Target, a protein adenylyltransferase (possibly a single domain of it): MYVIETLRRHGKEIRERFSVRRMGVFGSYARGDQREGSDVDILVEFDKPTFDNFMDLSIYLKDLLGKEVDLVTPNSLSPYIRPMVEKEVVWCG

Starting design, a 71-residue minibinder: MTEAEARARRARHFEEYLRSFPKRLRLAGLGGDKDLSPEERREIVARLREAALENDLDRIDAIFAEFRARR

This is the structural model for those sequences.
């Protein structure tokens, strides 16, 4: 499974269905050192930041990727973790 | 899928989110369960459920920031 490529291929659907401004992958899948069974760490910014959009996107990504997904927003990250995440994130669209 | 089915899927998924909560707390800078008291954990979960009912993701992010500021 090519996670980043798959997310890029579905970028229009993701933006339109869930009001996503931009989305990227961080953590092991961004670094390329993932193990089988690793969760996919995803950073998302919404144009319309609703609970429904967040949950629906999380469900959609889990189904699309066939993997567990950790979906977070920049403002949900601690000030100490956020710069590290932003440095390594690979934006998908 | 009907609106009722979508709401049910979201509710089930939200309960899974709450079960994985210690991992989410670490990303938010609150540490694992040992860094929050049982009372604080009950409070943050109650606040998150309220924000979910209001359909306001920014409120959820603000709740995490509030608990960070208490530390």
């Amino acid at each position: 499974m090519y996670v980043i490529e798959t997310l890029r291929r579905h970028g229009k659907e993701i933006r339109e269905r869930f009001s996503v401004r931009r989305m990227g992958v961080f953590g092991s899948y961004a670094r390329g050192d993932q193990r089988e069974g690793s969760d996919v760490d995803i950073l998302v910014e919404f144009d319309k930041p609703t609970f429904d959009n967040f949950m629906d996107l999380s469900i959609y990504l889990k189904d699309l990727l066939g993997k567990e997904v950790d979906l977070v927003t920049p403002n949900s990250l601690s000030p100490y973790i956020r710069p590290m995440v932003e440095k390594e994130v690979v934006w998908c669209g | 899928m009907t609106e009722a089915e979508a709401r049910a899927r979201r509710a089930r998924h939200f309960e899974e989110y709450l079960r994985s909560f210690p991992k989410r707390l670490r990303l938010a800078g609150l540490g694992g369960d040992k860094d929050l008291s049982p009372e604080e954990r009950r409070e943050i979960v109650a606040r998150l459920r309220e924000a979910a009912l209001e359909n306001d993701l920014d409120r959820i992010d603000a709740i995490f920031a509030e608990f960070r500021a208490r530390r």

The site centred on a target helix bearing the hydrophobic Phe51, Phe54 and Met55 beside the acidic Asp52 and Asp56. It extended to the target's Pro49 loop, a strand carrying Asp70, and the stretch from Thr73 to Pro79. The binder covered this surface mainly with helices 1 and 3 and the loop preceding helix 3.

None of these binders was made or assayed, so all structures and outcomes are computed predictions. Each mutant was built on the best design so far, called the parent, and its substitutions were carried forward only if it ranked higher.

Together, Y17W, A52L and D61Y destabilized the predicted complex. Binder Trp17 still lay against target Phe54 and Met55, Leu52 against target Phe51, and Tyr61 kept the hydrogen bond to target Thr73. All three side chains grew, but the contacts did not explain the loss.

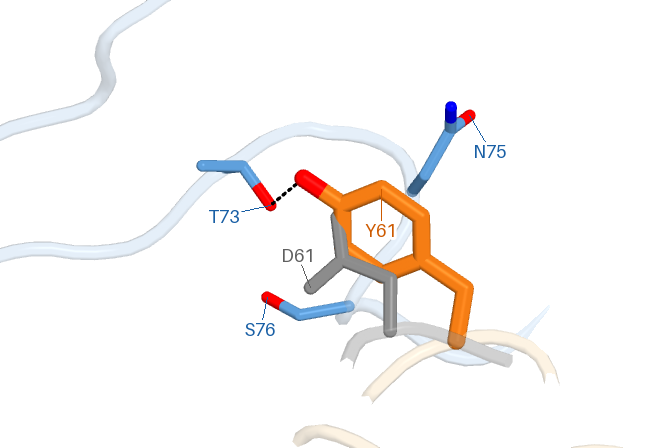
D61Y beside target Thr73, Asn75 and Ser76, with the old side chain gray, the new one orange and target residues blue. Here and below, any dashes link polar atoms that lie close in one sampled model; some don't hold up in repeat predictions, and the text doesn't count them.

According to the structural model, A52S, D56V and L57Y greatly decreased binding. Binder Leu57 had nestled among target Phe46, Pro49, Thr50 and Phe54, with a backbone hydrogen bond to Pro49, whereas tyrosine reached only Phe54. Binder Asn55 also lost its hydrogen bonds, suggesting that the whole junction between helices 2 and 3 had been disturbed.

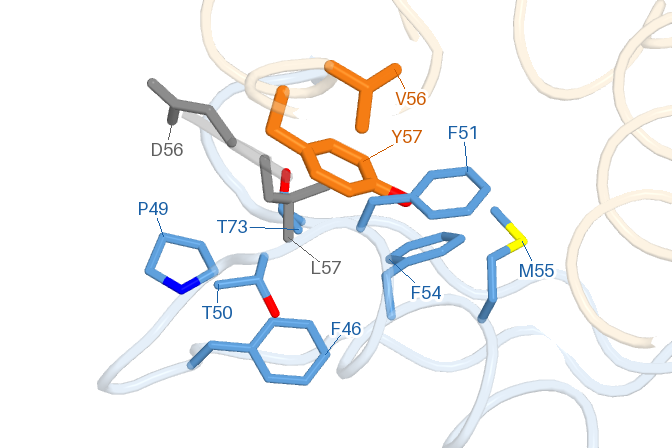
L57Y and D56V near target Phe46, Pro49, Phe51 and Phe54.

Relative to the parent, R9H, R24Q and N55M lowered predicted affinity. Binder Gln24 preserved a hydrogen bond to the backbone of target Leu71, but His9 left target Ile59. Methionine, lacking an amide, did not reproduce the bonds from binder Asn55 to the backbone of target Phe51 and Asp52.

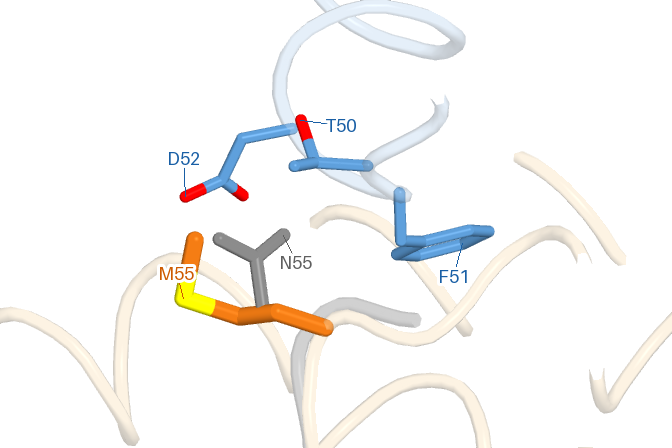
N55M beside target Thr50, Phe51 and Asp52.

R24F, N55Y and D61L appeared to compromise modelled binding severely. Each removed a polar side chain from a position that had hydrogen-bonded to the target. The mutant could not be placed reliably, so its new contacts remained unknown.

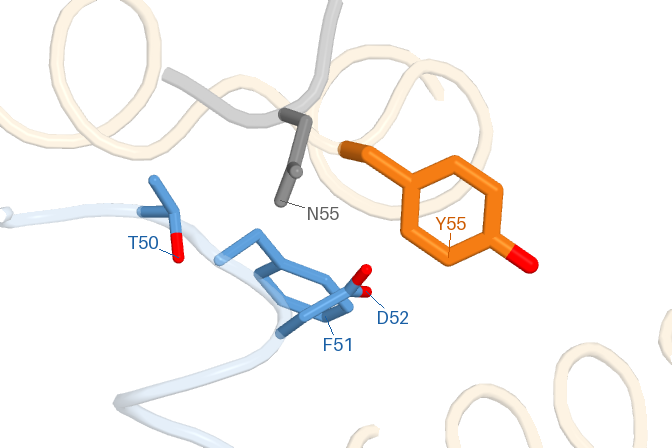
N55Y beside target Thr50, Phe51 and Asp52.

When A28V, D56K and L57R were introduced, predicted binding declined sharply. Binder Val28 gained contact with target Ser76, while Arg57 kept the backbone bond to target Pro49 but lost target Phe46. A charged group probably suited this aromatic patch poorly, although binder His13 and Tyr17 also parted from target Met55.

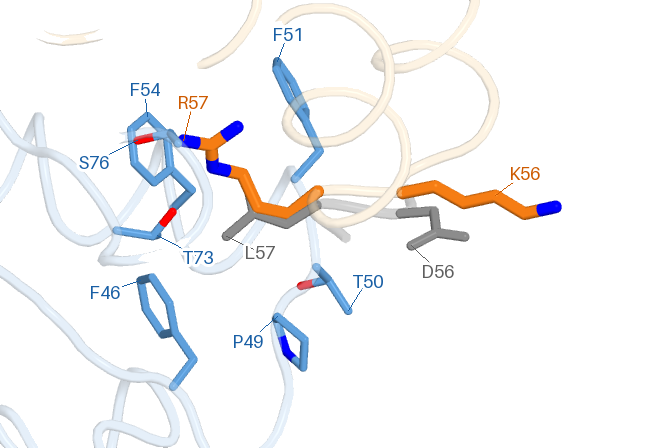
L57R and D56K near target Phe46, Pro49, Phe51 and Phe54.

The calculation for H13Y, D58E and R71Q suggested essentially unchanged binding, and the parent stayed. Binder Tyr13 covered target Met55, Ser58 and Ile59 as histidine had, but without the hydrogen bond to Ser58, which therefore seemed dispensable. Binder Glu58 still met target Pro49, and position 71 had no lasting contact in either form.

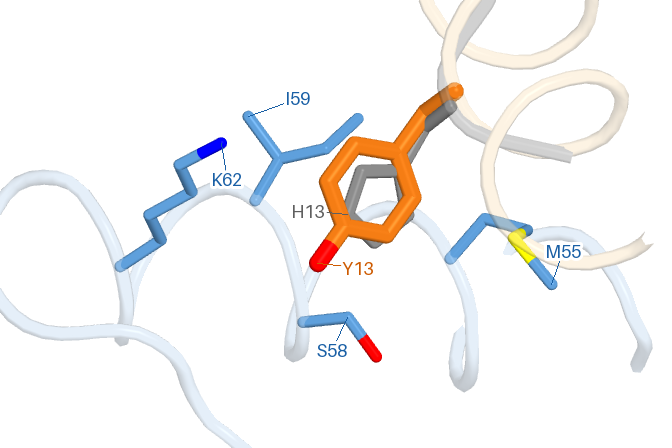
H13Y among target Met55, Ser58, Ile59 and Lys62.

The predicted outcome of L27N, A52F and N55M was a much less stable complex, with no dependable binding geometry. The substitutions removed the leucine that had rested on target Leu77, put a large ring where alanine had met target Phe51, and deleted the amide of binder Asn55. Their effects could not be separated.

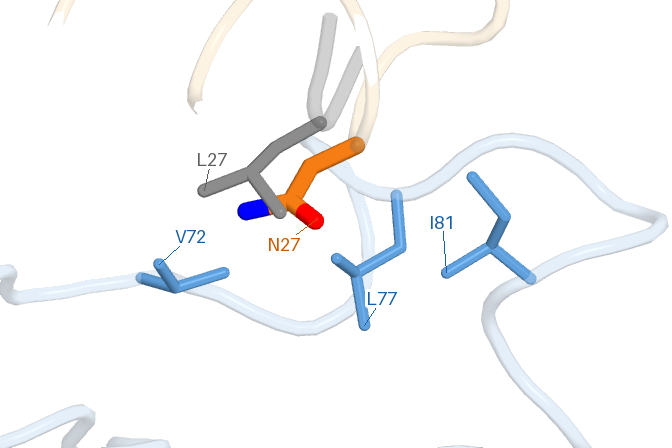
L27N near target Val72, Leu77 and Ile81.

In the model, H13Y, Y17K and L53I left binding largely unaffected. Binder position 17 exchanged packing against target Phe54 and Met55 for salt bridges to target Glu68 and Asp70 and a hydrogen bond to the target's Val69 backbone. These polar gains may have offset the lost packing. Binder Ile53 stayed outside the interface.

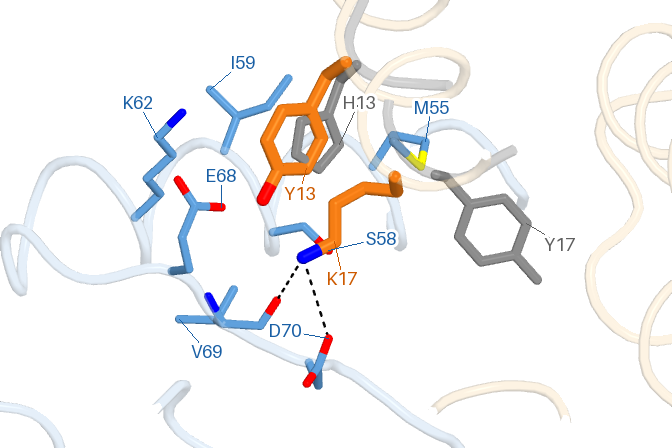
H13Y and Y17K near target Met55, Lys62, Glu68 and Asp70.

Against the parent, K23R, A52M and N55I lowered computed affinity substantially. Binder Arg23 added a salt bridge to target Asp41, and Met52 stayed on target Phe51. Binder Ile55, however, only grazed the target, and the missing asparagine hydrogen bonds plausibly contributed to the loss.

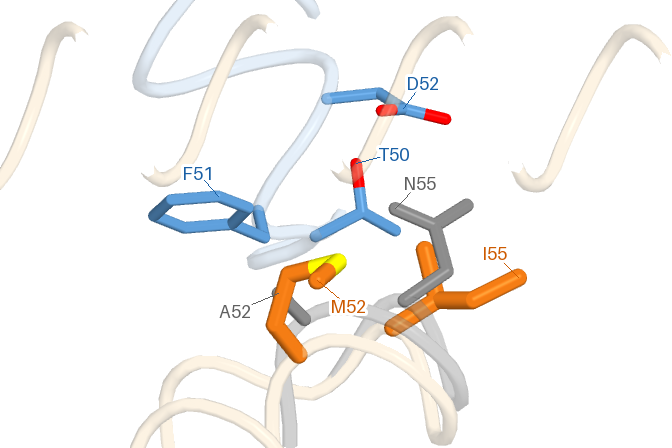
N55I and A52M beside target Thr50, Phe51 and Asp52.

F14Q, N55H and D56Y appeared to weaken predicted binding greatly, and no trustworthy arrangement of the complex emerged. In the parent, binder Phe14 had covered target Phe51 and Met55, a nonpolar surface less suited to glutamine. Binder Asn55 had also been replaced again, so the cause was uncertain.

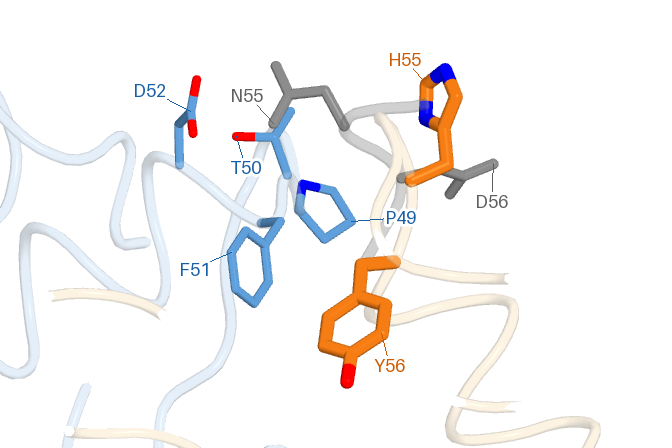
N55H and D56Y near target Pro49, Thr50, Phe51 and Asp52.

When F14I, A52K and D61S entered the parent, modelled binding held roughly steady. Binder Ile14 withdrew from the target, Ser61 lost the bond to target Thr73, and Lys52 still lay on target Phe51. New packing, including binder Tyr17 on that same ring, may have compensated. Neither Phe14 nor Asp61 of the binder seemed indispensable.

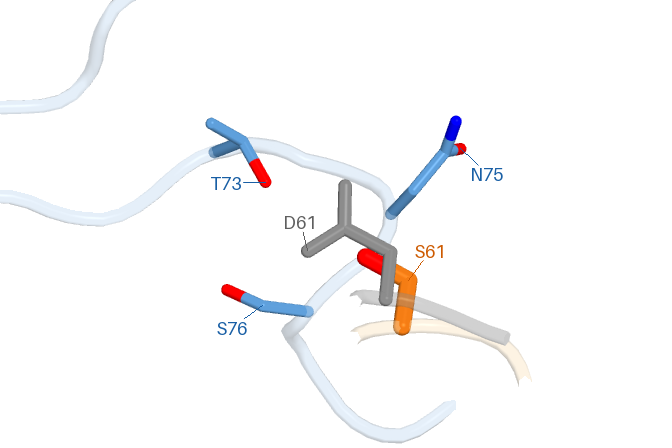
D61S beside target Thr73, Asn75 and Ser76.

Modelling R26L, N55K and L57T suggested far poorer binding and gave no reliable placement. Binder Arg26 had merely brushed target Ile81, whereas Asn55 and Leu57 had gripped the region around target Pro49. Losing that pair was the likelier explanation.

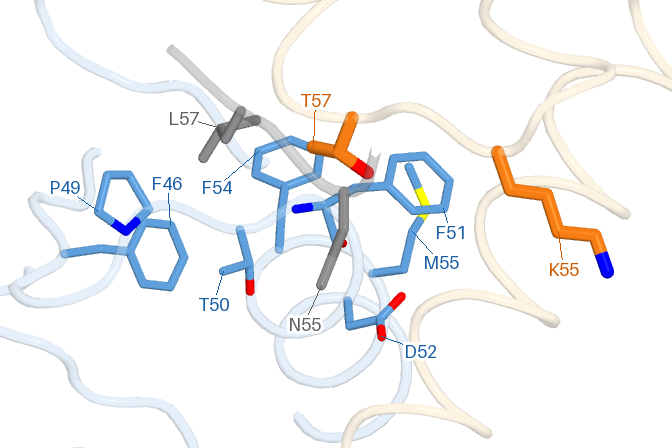
L57T and N55K near target Phe46, Pro49, Asp52 and Phe54, with the mutant laid onto the parent's pose.

D56L, D61E and R68V strongly destabilized the predicted complex, leaving its geometry uncertain. Valine might have been too short to reach target Ser78 and Pro79 as binder Arg68 had, but there were no dependable contacts with which to check that idea.

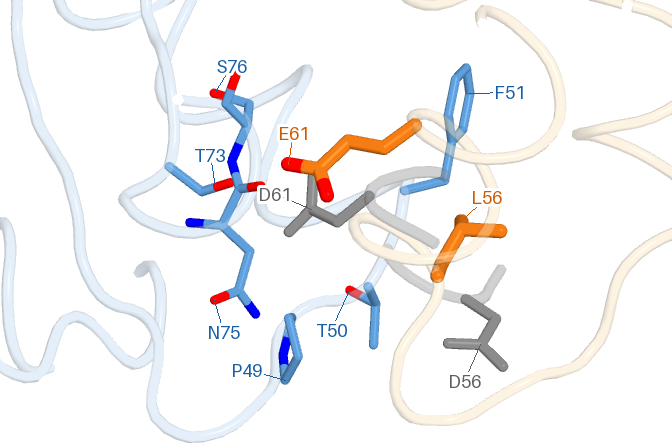
D61E and D56L near target Pro49, Phe51, Thr73 and Ser76.

According to the model, R10E, A28L and A52L decreased binding. Binder Arg10 had formed salt bridges with target Asp52 and Asp56, while glutamate made no stable contact, as expected of an acid facing acids. The two new leucines touched target Ser76 and Phe51, but binder His13 lost target Ser58. The starting design remained the parent.

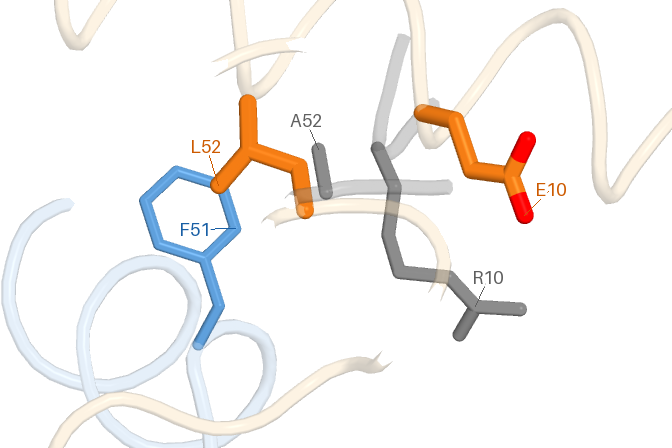
R10E and A52L with target Phe51, the parent laid onto the mutant's pose.

With the parent as the baseline, R7K, L27K and R68F raised predicted affinity, and all three were carried forward. Binder Lys27 gave up target Leu77 and Ser78 for salt bridges to target Asp39, Asp41 and Asp70, while binder Lys23 lost its own bridge to Asp70. Binder Phe68 lay on target Ser78 and Pro79, plausibly helped by the tendency of aromatic rings to pack against proline. Binder Leu30 gained target Tyr80, and Lys7 made no persistent contact. No single substitution could be credited.

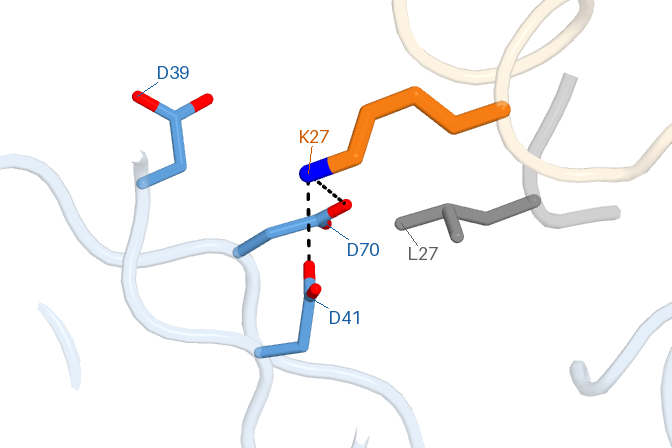
L27K near target Asp39, Asp41 and Asp70, with the parent laid onto the mutant's pose.

N55S, D58M and F68Y appeared to impair computed binding heavily and were not kept. Binder Ser55, though polar, did not make the asparagine's hydrogen bonds. Binder Met58 left target Pro49, and Leu57 lost its backbone bond to that residue. Binder Tyr68 retained target Ser78 but not Pro79.

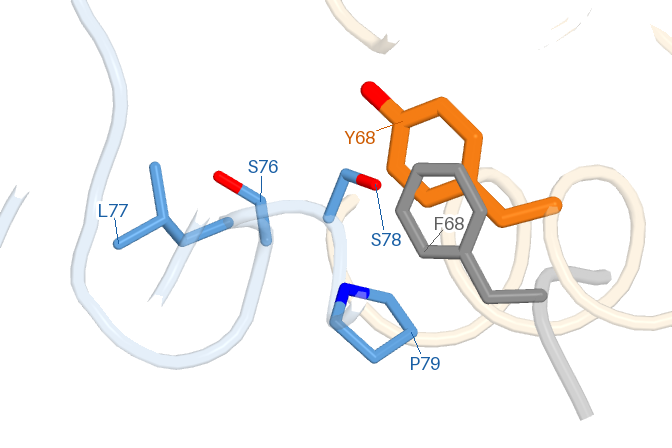
F68Y beside target Ser76, Leu77, Ser78 and Pro79.

When L30I, N55M and L57F were introduced, predicted binding fell steeply. Binder Ile30 lost target Tyr80, and both Met55 and Phe57 settled on target Phe51 alone. This hydrophobic contact apparently could not replace the earlier hydrogen bonds and the leucine's broader fit.

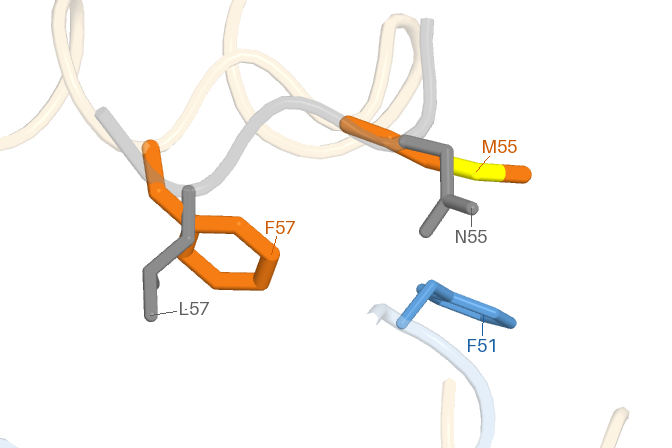
L57F and N55M beside target Phe51, with the parent laid onto the mutant's pose.

The calculation for R19K, F21L and K27L suggested better binding, and this mutant became the parent. The restored binder Leu27 regained its packing on target Leu77 and its backbone bond to target Ser78. Binder Lys23 now bridged target Asp41 and Asp70, and Arg24 again bonded to target Leu71, although several other salt bridges disappeared. Leucine may thus have served the nonpolar patch while leaving the acids to Lys23. Binder Lys19 and Leu21 lay outside the interface, but indirect effects could not be excluded.

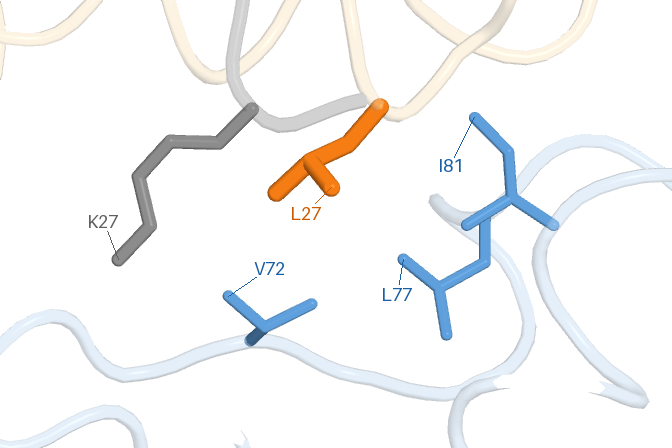
K27L near target Val72, Leu77 and Ile81, with the parent laid onto the mutant's pose.

This last mutant was the best overall, predicted to bind far better than the starting design: MTEAEAKARRARHFEEYLKSLPKRLRLAGLGGDKDLSPEERREIVARLREAALENDLDRIDAIFAEFFARR

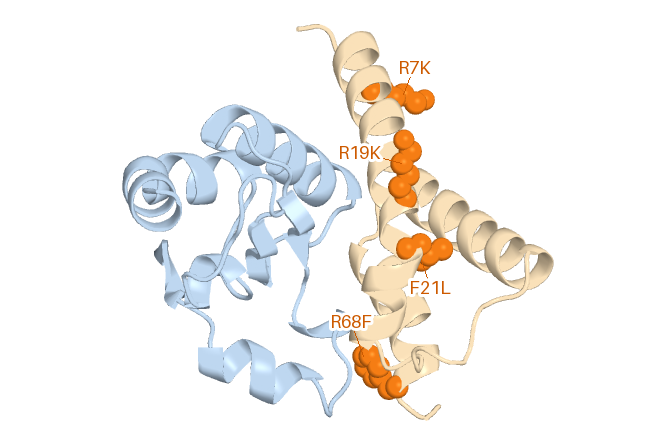
The final complex, with the target pale blue, the binder pale orange and side chains that differ from the start as orange spheres.

The net substitutions were R7K, R19K, F21L and R68F. Of these, only Phe68 touched the target, spanning its residues Ser76 to Pro79, although it was never examined alone. Nearby, binder Phe64 met target Ser76 and binder Arg71 met target Tyr80.

For this target, the predictions favored a small amide at binder position 55, bonded to the backbone of target Phe51 and Asp52, and leucine at 57, fitted between target Phe46, Pro49 and Phe54. Every mutant that altered either ranked lower, though always in company with other substitutions. They also favored arginine at binder position 10 and lysine at 23 opposite the target's aspartates, leucine at 27 against target Leu77, and phenylalanine at 68 over target Pro79. Binder positions 13, 14, 17, 52 and 61 tolerated some changes. The changes to avoid appeared to be an acid facing target Asp52 and Asp56, a polar, charged or aromatic replacement for binder Leu57, and any loss of the Asn55 amide.